Designing a nanobody against a Streptomyces carrier domain

The target is a carrier domain-containing protein from Streptomyces, and the binder is a 120-residue nanobody. All structures and binding effects here are computational predictions, with no experimental measurements behind them.

Target sequence: MELTAIVADVLGIAPERVVDSARPGELENWDSVRHVHLIMRLEKQYGVSFDYAEMTRLTSVGDIRSALREKGADTGVARGGETGGRSGGESGAEPAARAENGNV

Starting nanobody: QVQLQESGGGLVQPGGSLRLSCTASESNILILNMGWYRQISGKERELVARIDYLTGDTDYSDSVKGRFTITRDNTKNTVYLQMNSLKRGDTAVYYCNADFFLKGRERNIWGQGTQVTVSS

This is the structural model for those sequences.
């Protein structure tokens, strides 16, 4: 699965808005809470682990992609600000690859 | 069990300054946001200042804007509230509050409170 689609699903936005330069505070809903949810989802998807210091240093989609690649993950193709008219479409299709995270 | 330790309260004259600090006691947590609320005698707790730990975005009540500044120390799970130009109306118990993440769960906790008294 592509990194872009996972980010779009967690943030609840269209995949076309997820470009590598995007940062917390710039995209809608990307605050500390959603950041942690995103990282947890990526850990499960790619079978990697991030400590809390790493989580705080990942300050863009591009930083996340680079960190995943350094850990040996295949993140797929980055989306730039100019992609053809293709929609990512089905954000959120994965059934809670999830954590119990939505249940506190 | 995570606890918040507040310090820095006390007695100060009008126009004076105080600096509050609040530290989460556990090292293996991820702070999401932290801040202070205050309870003026006979009133409900109200927001004073809050900071998102990732973005650095701050939120202040109108009554303290320009006088109070919240900052964070990303290395210590600690926030500070610099309170300048204190007024008698700032007299209250100040409570630290934190949202944090631990073992897949989001939690919200309160400190015990610290008294700030502004009096001549």
């Amino acid at each position: 699965m592509e990194l872009t689609a996972i980010v779009a699903d967690v943030l609840g936005i269209a995949p076309e808005r997820v470009v590598d330069s995007a940062r917390p505070g710039e995209l809608e809903n990307w605050d500390s809470v959603r950041h942690v949810h995103l990282i947890m989802r990526l850990e499960k998807q790619y079978g990697v682990s991030f400590d809390y210091a790493e989580m705080t240093r990942l300050t863009s989609v591009g930083d996340i992609r680079s960190a995943l690649r350094e850990k040996g993950a295949d993140t797929g193709v980055a989306r730039g600000g100019e992609t053809g008219g293709r929609s990512g479409g089905e954000s959120g299709a994965e059934p809670a690859a999830r954590a119990e995270n939505g249940n506190v | 069990q995570v606890q918040l330790q507040e310090s820095g309260g006390g007695l100060v004259q009008p126009g004076g300054s105080l600096r509050l600090s609040c530290t989460a006691s556990e090292s293996n947590i991820l702070i999401l946001n932290m801040g202070w609320y205050r309870q003026i005698s006979g009133k409900e707790r109200e927001l004073v200042a809050r900071i998102d730990y990732l973005t650095g975005d701050t939120d202040y009540s109108d009554s303290v804007k320009g006088r109070f500044t919240i900052t964070r120390d990303n290395t210590k799970n600690t926030v500070y509230l610099q309170m300048n130009s204190l007024k008698r109306g700032d007299t209250a118990v100040y409570y630290c509050n934190a949202d944090f993440f631990l073992k897949g769960r989001e939690r919200n906790i309160w400190g015990q409170g610290t008294q700030v008294t502004v009096s001549s």

Residues are numbered sequentially along each chain, without an antibody numbering scheme.

The starting design uses all three binding loops. In CDR1, L30 rests on target Y52 and M55, while L32 lies against target S32, V33 and V36 and hydrogen-bonds to that serine through its backbone. In CDR2, D52 and the backbone of L54 also bond to target S32, L54 touches target P24 and H35, and T55 covers target P24 and G25. In CDR3, F101 meets target V36 and M40, and E106 hydrogen-bonds to target H37.

Each trial changes the nanobody and is compared with the reference, the best design so far.

Trial 1. Problem: How does L32G, in CDR1, fare? Solution: It scores far below the reference. Leucine covers target S32, V33 and V36, whereas the glycine variant has no reliable pose. Removing the side chain probably leaves this largely nonpolar helix surface uncovered.

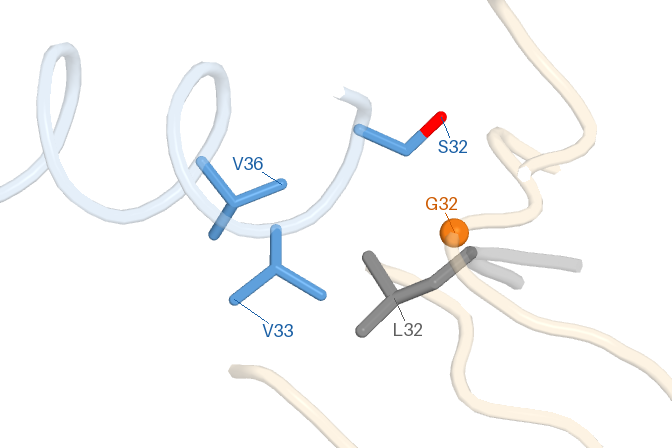
L32G beside target S32, V33 and V36, with the old side chain gray, the new one orange and target residues blue. Each close-up shows one of several predicted models, with close polar atoms joined by dashes; some don't hold up in repeat predictions, and the text doesn't count them.

Trial 2. Problem: What does L32Y do at the same position? Solution: Predicted affinity decreases sharply, and no dependable pose emerges. The space against target V33 and V36 may accommodate leucine but not a rigid ring with a polar tip.

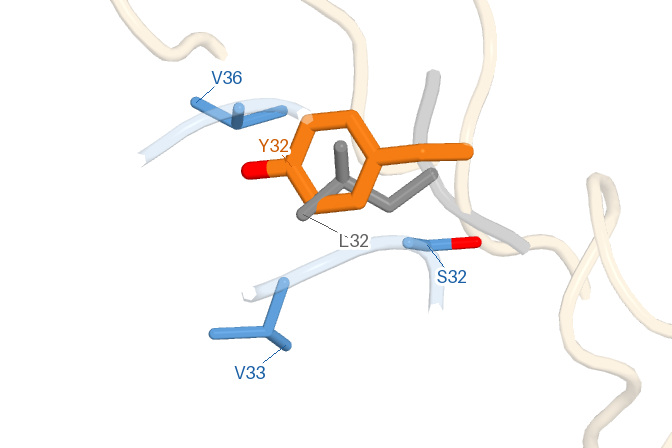
L32Y with target S32, V33 and V36.

Trial 3. Problem: What follows from D52Y in CDR2? Solution: The variant scores far below the reference and cannot be placed confidently. Aspartate hydrogen-bonds to the side chain and backbone of target S32. Tyrosine removes a like charge near target D31, but probably cannot reproduce those short-range bonds.

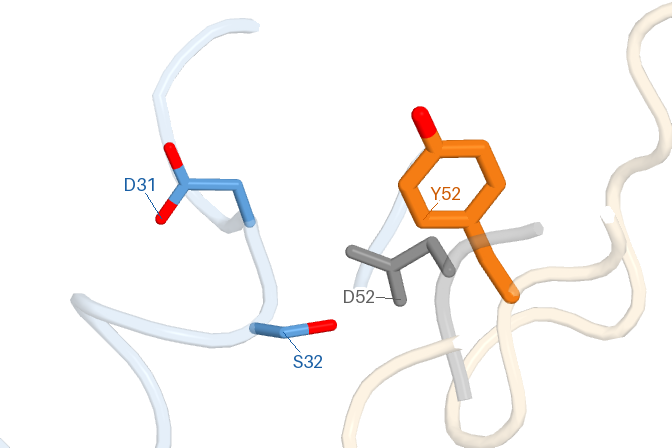
D52Y with target D31 and S32.

Trial 4. Problem: How does L54K/L102Y, spanning CDR2 and CDR3, compare? Solution: Predicted affinity decreases steeply, and the pose is uncertain. Binder L54 nestles against target P24, S32 and H35, while L102 only grazes target Y52. Putting a charge in the packed position is the likelier cause, though neither change is isolated.

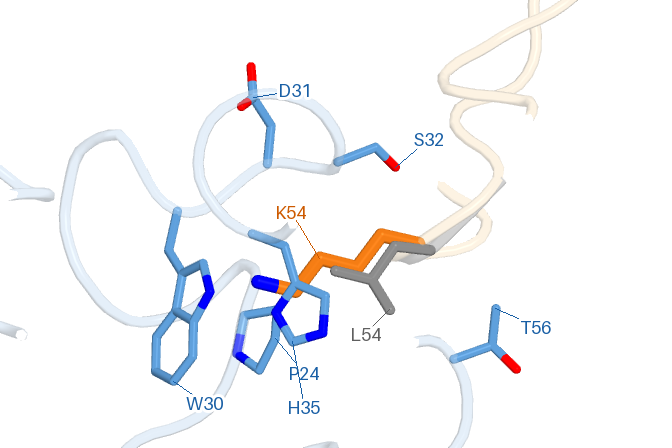
L54K, overlaid on the earlier design's pose, with target P24, S32 and H35.

Trial 5. Problem: What is the effect of F101L in CDR3? Solution: It scores above the reference. Phenylalanine contacts target V36 and M40; leucine contacts target M40 and Y52, and binder E106 now also leans on target H37. The smaller, more flexible side chain may fit this nonpolar patch better. F101L is carried forward.

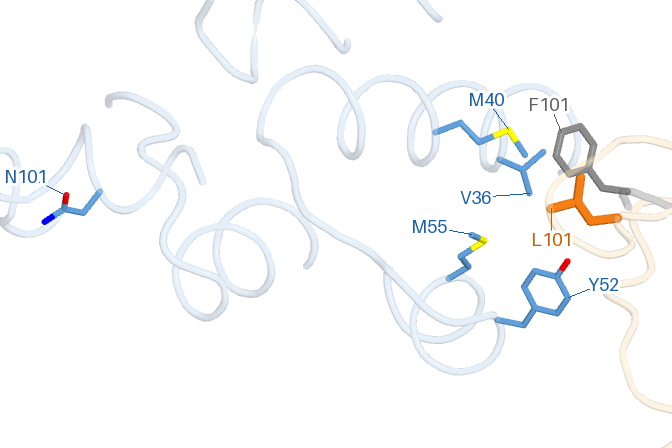
F101L with target V36, M40, Y52 and M55.

Trial 6. Problem: What happens with N28G/L102R/G104R, in CDR1 and CDR3? Solution: Predicted affinity increases. Binder positions 28 and 102 only brush target Y52, before and after. Where G104 makes little contact, R104 forms a salt bridge with target E43, a hydrogen bond to the backbone of target F50, and a bond from its own backbone to target Y52. These plausibly explain the gain, although G104R is not tested alone. All three changes join the reference.

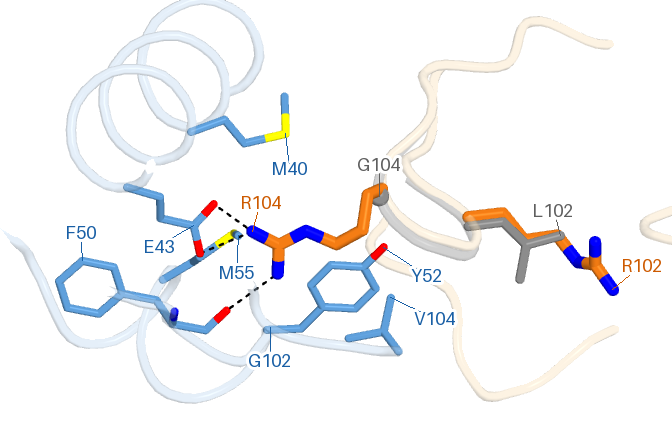
G104R and L102R with target M40, E43, F50 and Y52.

Trial 7. Problem: Does R107Q, in CDR3, alter the prediction? Solution: It scores about level with the reference and is not kept. Neither side chain contacts the target consistently, so this charge appears dispensable.

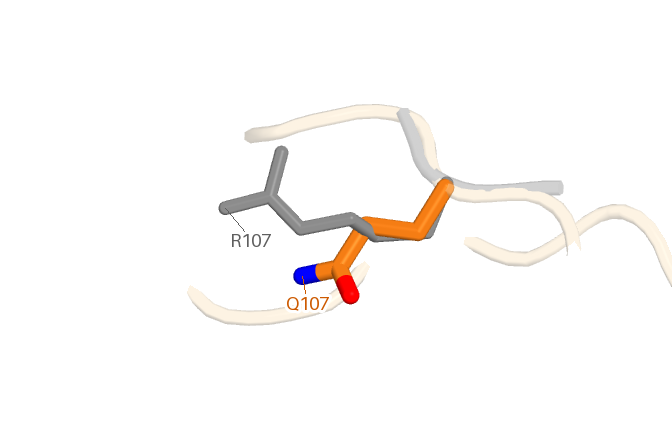
R107Q, with no target residue near enough to be drawn.

Trial 8. Problem: How does Y53F/E106I, in CDR2 and CDR3, perform? Solution: The pair scores above the reference. Binder position 53 gives up a faint contact with target S32. I106 trades glutamate's hydrogen bond to target H37 for packing on both V36 and H37, which may suit that helix face better. The pose shifts: binder L30 and L101 gain contact with target M55, and L101 gains a backbone bond to target Y52. Binder L54 and R104 lose their own backbone bonds, and D52 eases away from target D31. Credit cannot be divided, and both changes are kept.

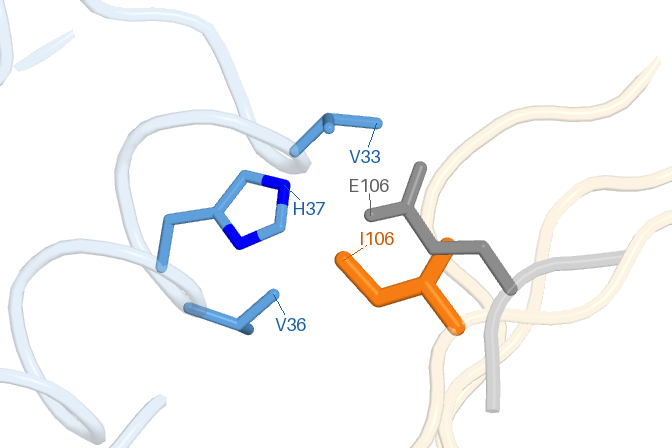
E106I with target V33, V36 and H37.

Trial 9. Problem: What does L30H/D99A/R104E do across CDR1 and CDR3? Solution: Predicted affinity decreases greatly. Binder H30 retains target Y52 and M55 but loses T56, and A99 loses a marginal contact with target V33. E104 forfeits arginine's bonds to target E43 and F50 and most of its contact with M40. The pose moves, taking binder L101 off target M40. Charge reversal near target E43 is a likely contributor.

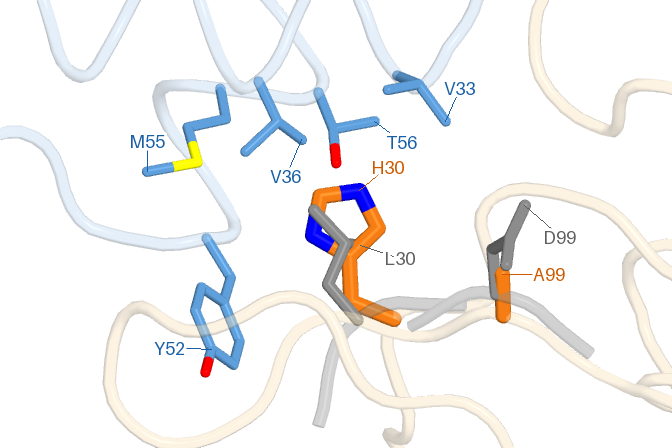
L30H and D99A with target V33, Y52, M55 and T56.

Trial 10. Problem: How does L101A, in CDR3, compare? Solution: It scores below the reference. Leucine by now spans target V36, M40, Y52 and M55, but alanine reaches only Y52. The backbone bond to target Y52 passes to binder K103, and binder L30 loses target M55. A methyl group seems too small for this patch.

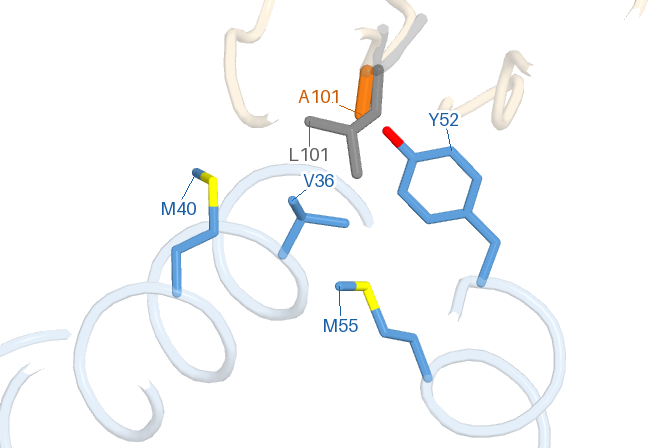
L101A with target V36, M40, Y52 and M55.

Trial 11. Problem: What results from I29Y/L101G, in CDR1 and CDR3? Solution: Predicted affinity decreases by a wide margin. Binder position 29 skims target Y52 either way, while G101 surrenders nearly all of leucine's contacts. Binder K103 bonds to target Y52 and I106 reaches target V33, without making up the loss. The emptied patch is the probable cause, consistent with L101A.

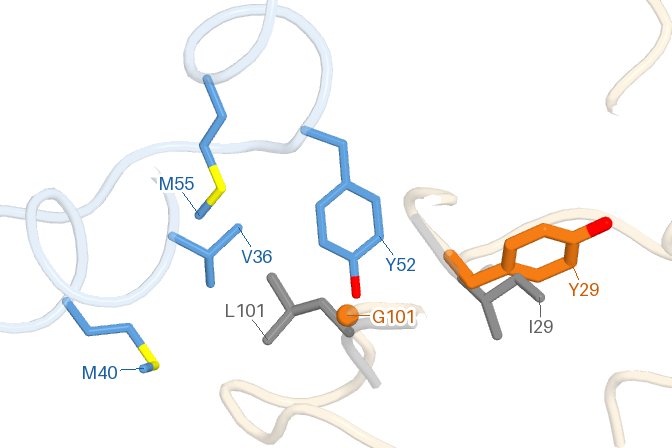
L101G and I29Y with target V36, M40, Y52 and M55.

Trial 12. Problem: What about R107S, in CDR3? Solution: Predicted affinity is essentially unchanged, and the reference stays. Like arginine and glutamine, serine finds no lasting partner on the target.

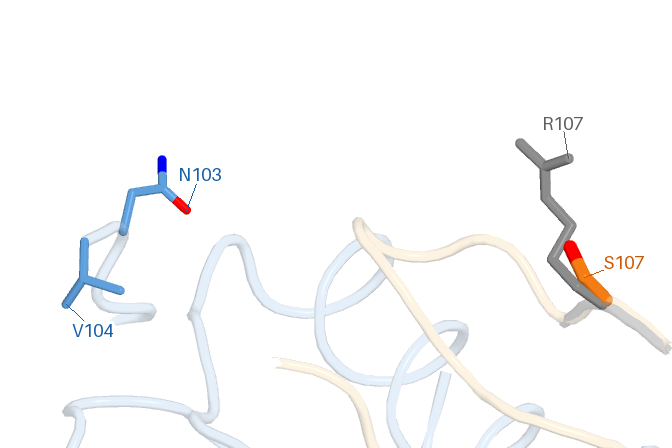
R107S with target N103 and V104.

Trial 13. Problem: What does G28D do in CDR1? Solution: It scores about the same as the reference and is set aside. Both residues merely graze target Y52, so the added charge probably has little to interact with.

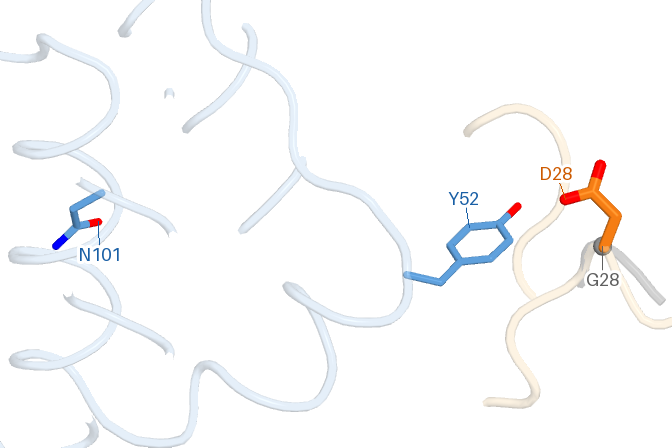
G28D with target Y52 and N101.

Trial 14. Problem: How does the neighboring change S27T fare? Solution: Predicted affinity holds steady, and the reference stands. Neither serine nor the slightly larger threonine stays in contact with the target.

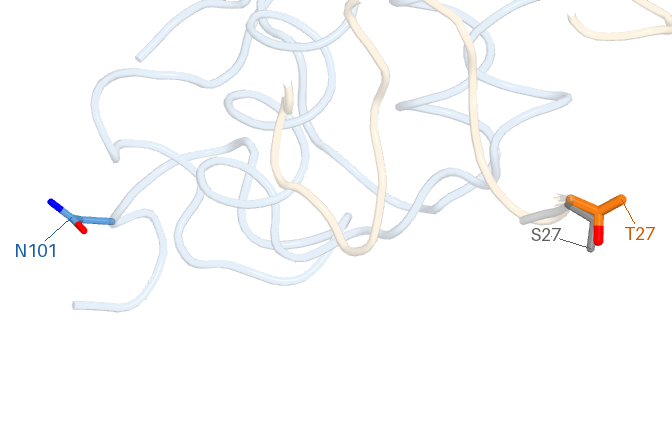
S27T with target N101.

Trial 15. Problem: What is the outcome of L32I/D57N, in CDR1 and CDR2? Solution: The pair scores below the reference. Isoleucine keeps the packing on target S32, V33 and V36 but loses the backbone bond to S32, although binder L54 regains one as the pose shifts. Binder position 57 stays at the fringe of target G25. Isoleucine's branching near the backbone may be the problem, but D57N could contribute.

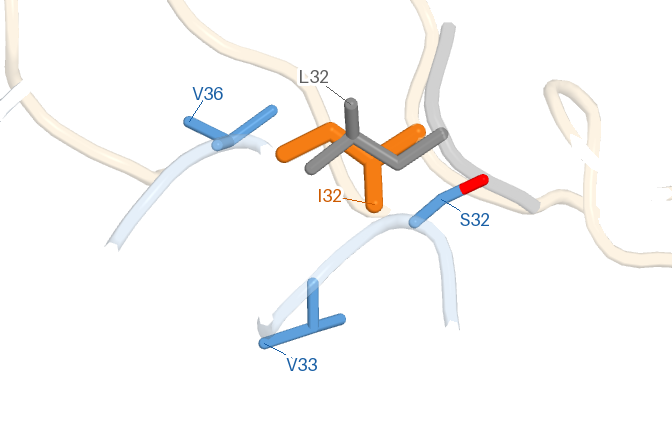
L32I with target S32, V33 and V36.

Trial 16. Problem: How does L32D, in CDR1, compare? Solution: Predicted affinity decreases drastically, with no trustworthy pose. A carboxylate in leucine's place would face target V33 and V36, which offer nothing to offset its loss of water.

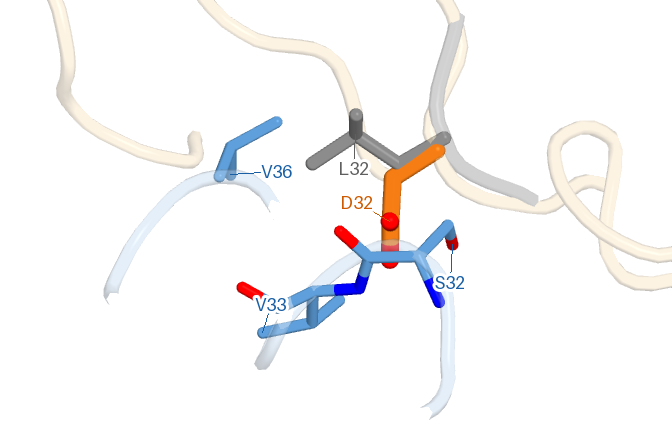
L32D, overlaid on the earlier design's pose, with target S32, V33 and V36.

Trial 17. Problem: What follows from N33Y/L101R, in CDR1 and CDR3? Solution: The variant scores far below the reference. Binder Y33 packs on target V33, which asparagine only brushes. R101 keeps target V36 and M55 and forms a salt bridge with E43, but loses M40 and Y52. In the shifted pose, binder R104 loses target M40 and F50, and T55 loses target P24. Arginine may disrupt the nonpolar patch more than its salt bridge repays, though N33Y could share the blame.

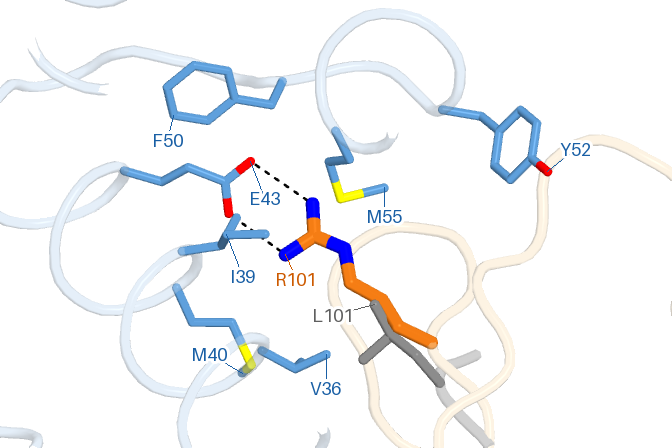
L101R with target V36, M40, E43, Y52 and M55.

Trial 18. Problem: What does L30F do in CDR1? Solution: Predicted affinity decreases. The ring keeps target Y52 and M55 and swaps T56 for V36, while binder L101 loses target M40. The larger side chain may crowd its neighbor on their shared patch.

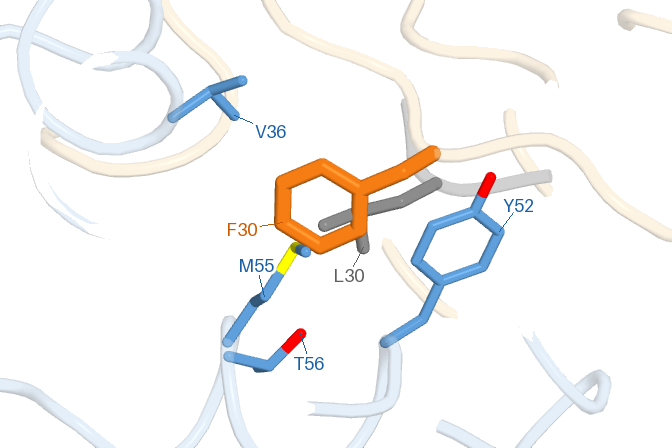
L30F with target V36, Y52, M55 and T56.

Trial 19. Problem: How does I29L/D52E, in CDR1 and CDR2, perform? Solution: It scores below the reference. Binder position 29 remains peripheral. E52 keeps both hydrogen bonds to target S32 and the like charge near target D31, but no longer packs on the serine. Binder T55 loses target G25, while L54 and D99 gain contacts with target S32 and V33 respectively. The longer acid may fit less snugly, but these mixed contacts do not settle the cause.

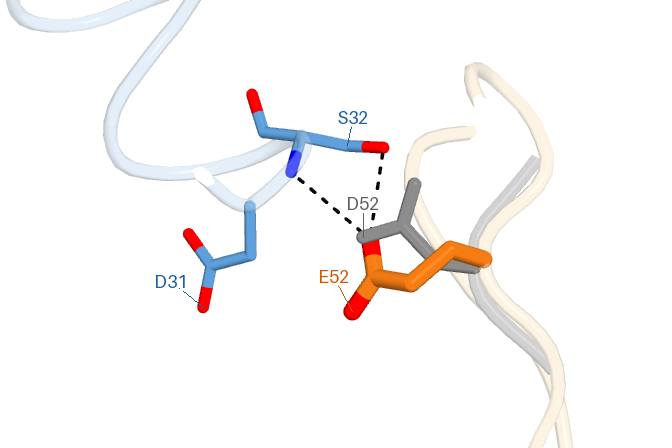
D52E with target D31 and S32.

The best design overall comes from trial 8 and carries N28G/Y53F/F101L/L102R/G104R/E106I. It scores far above the starting design, and its interface is predicted with confidence.

Final nanobody: QVQLQESGGGLVQPGGSLRLSCTASESGILILNMGWYRQISGKERELVARIDFLTGDTDYSDSVKGRFTITRDNTKNTVYLQMNSLKRGDTAVYYCNADFLRKRRIRNIWGQGTQVTVSS

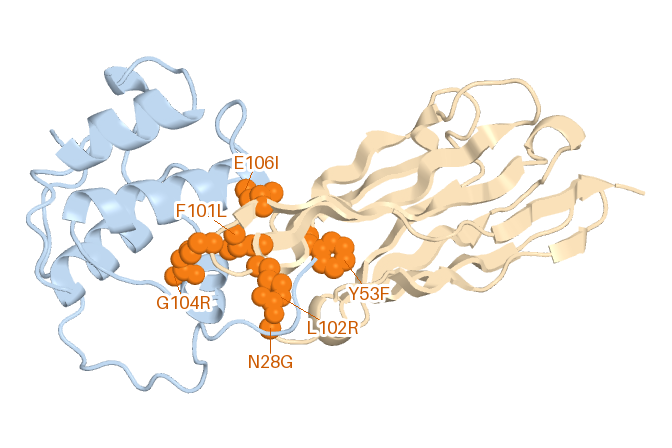
The final complex, with the target pale blue, the binder pale orange and side chains that differ from the start as orange spheres.

For this target, the predictions favor medium-sized aliphatic side chains on the nonpolar surface. Binder L32 covers target V33 and V36, L101 spans target V36, M40, Y52 and M55, and L30 adjoins it on target Y52, M55 and T56. Binder I106 rests on target V36 and H37, while L54 and T55 cover the area around target P24.

Polar contacts complete the interface: a short acid at binder position 52 bonds to target S32, and arginine at 104 reaches target E43 and the F50 backbone. Binder positions 27, 28 and 107 tolerate the changes tried. The predictions argue against shrinking binder L32 or L101 and against aromatic rings at 30, 32, 52 or 101. They also disfavor charge at 32 and, less certainly because other changes accompany them, a positive charge at 54 or 101 and an acid at 104.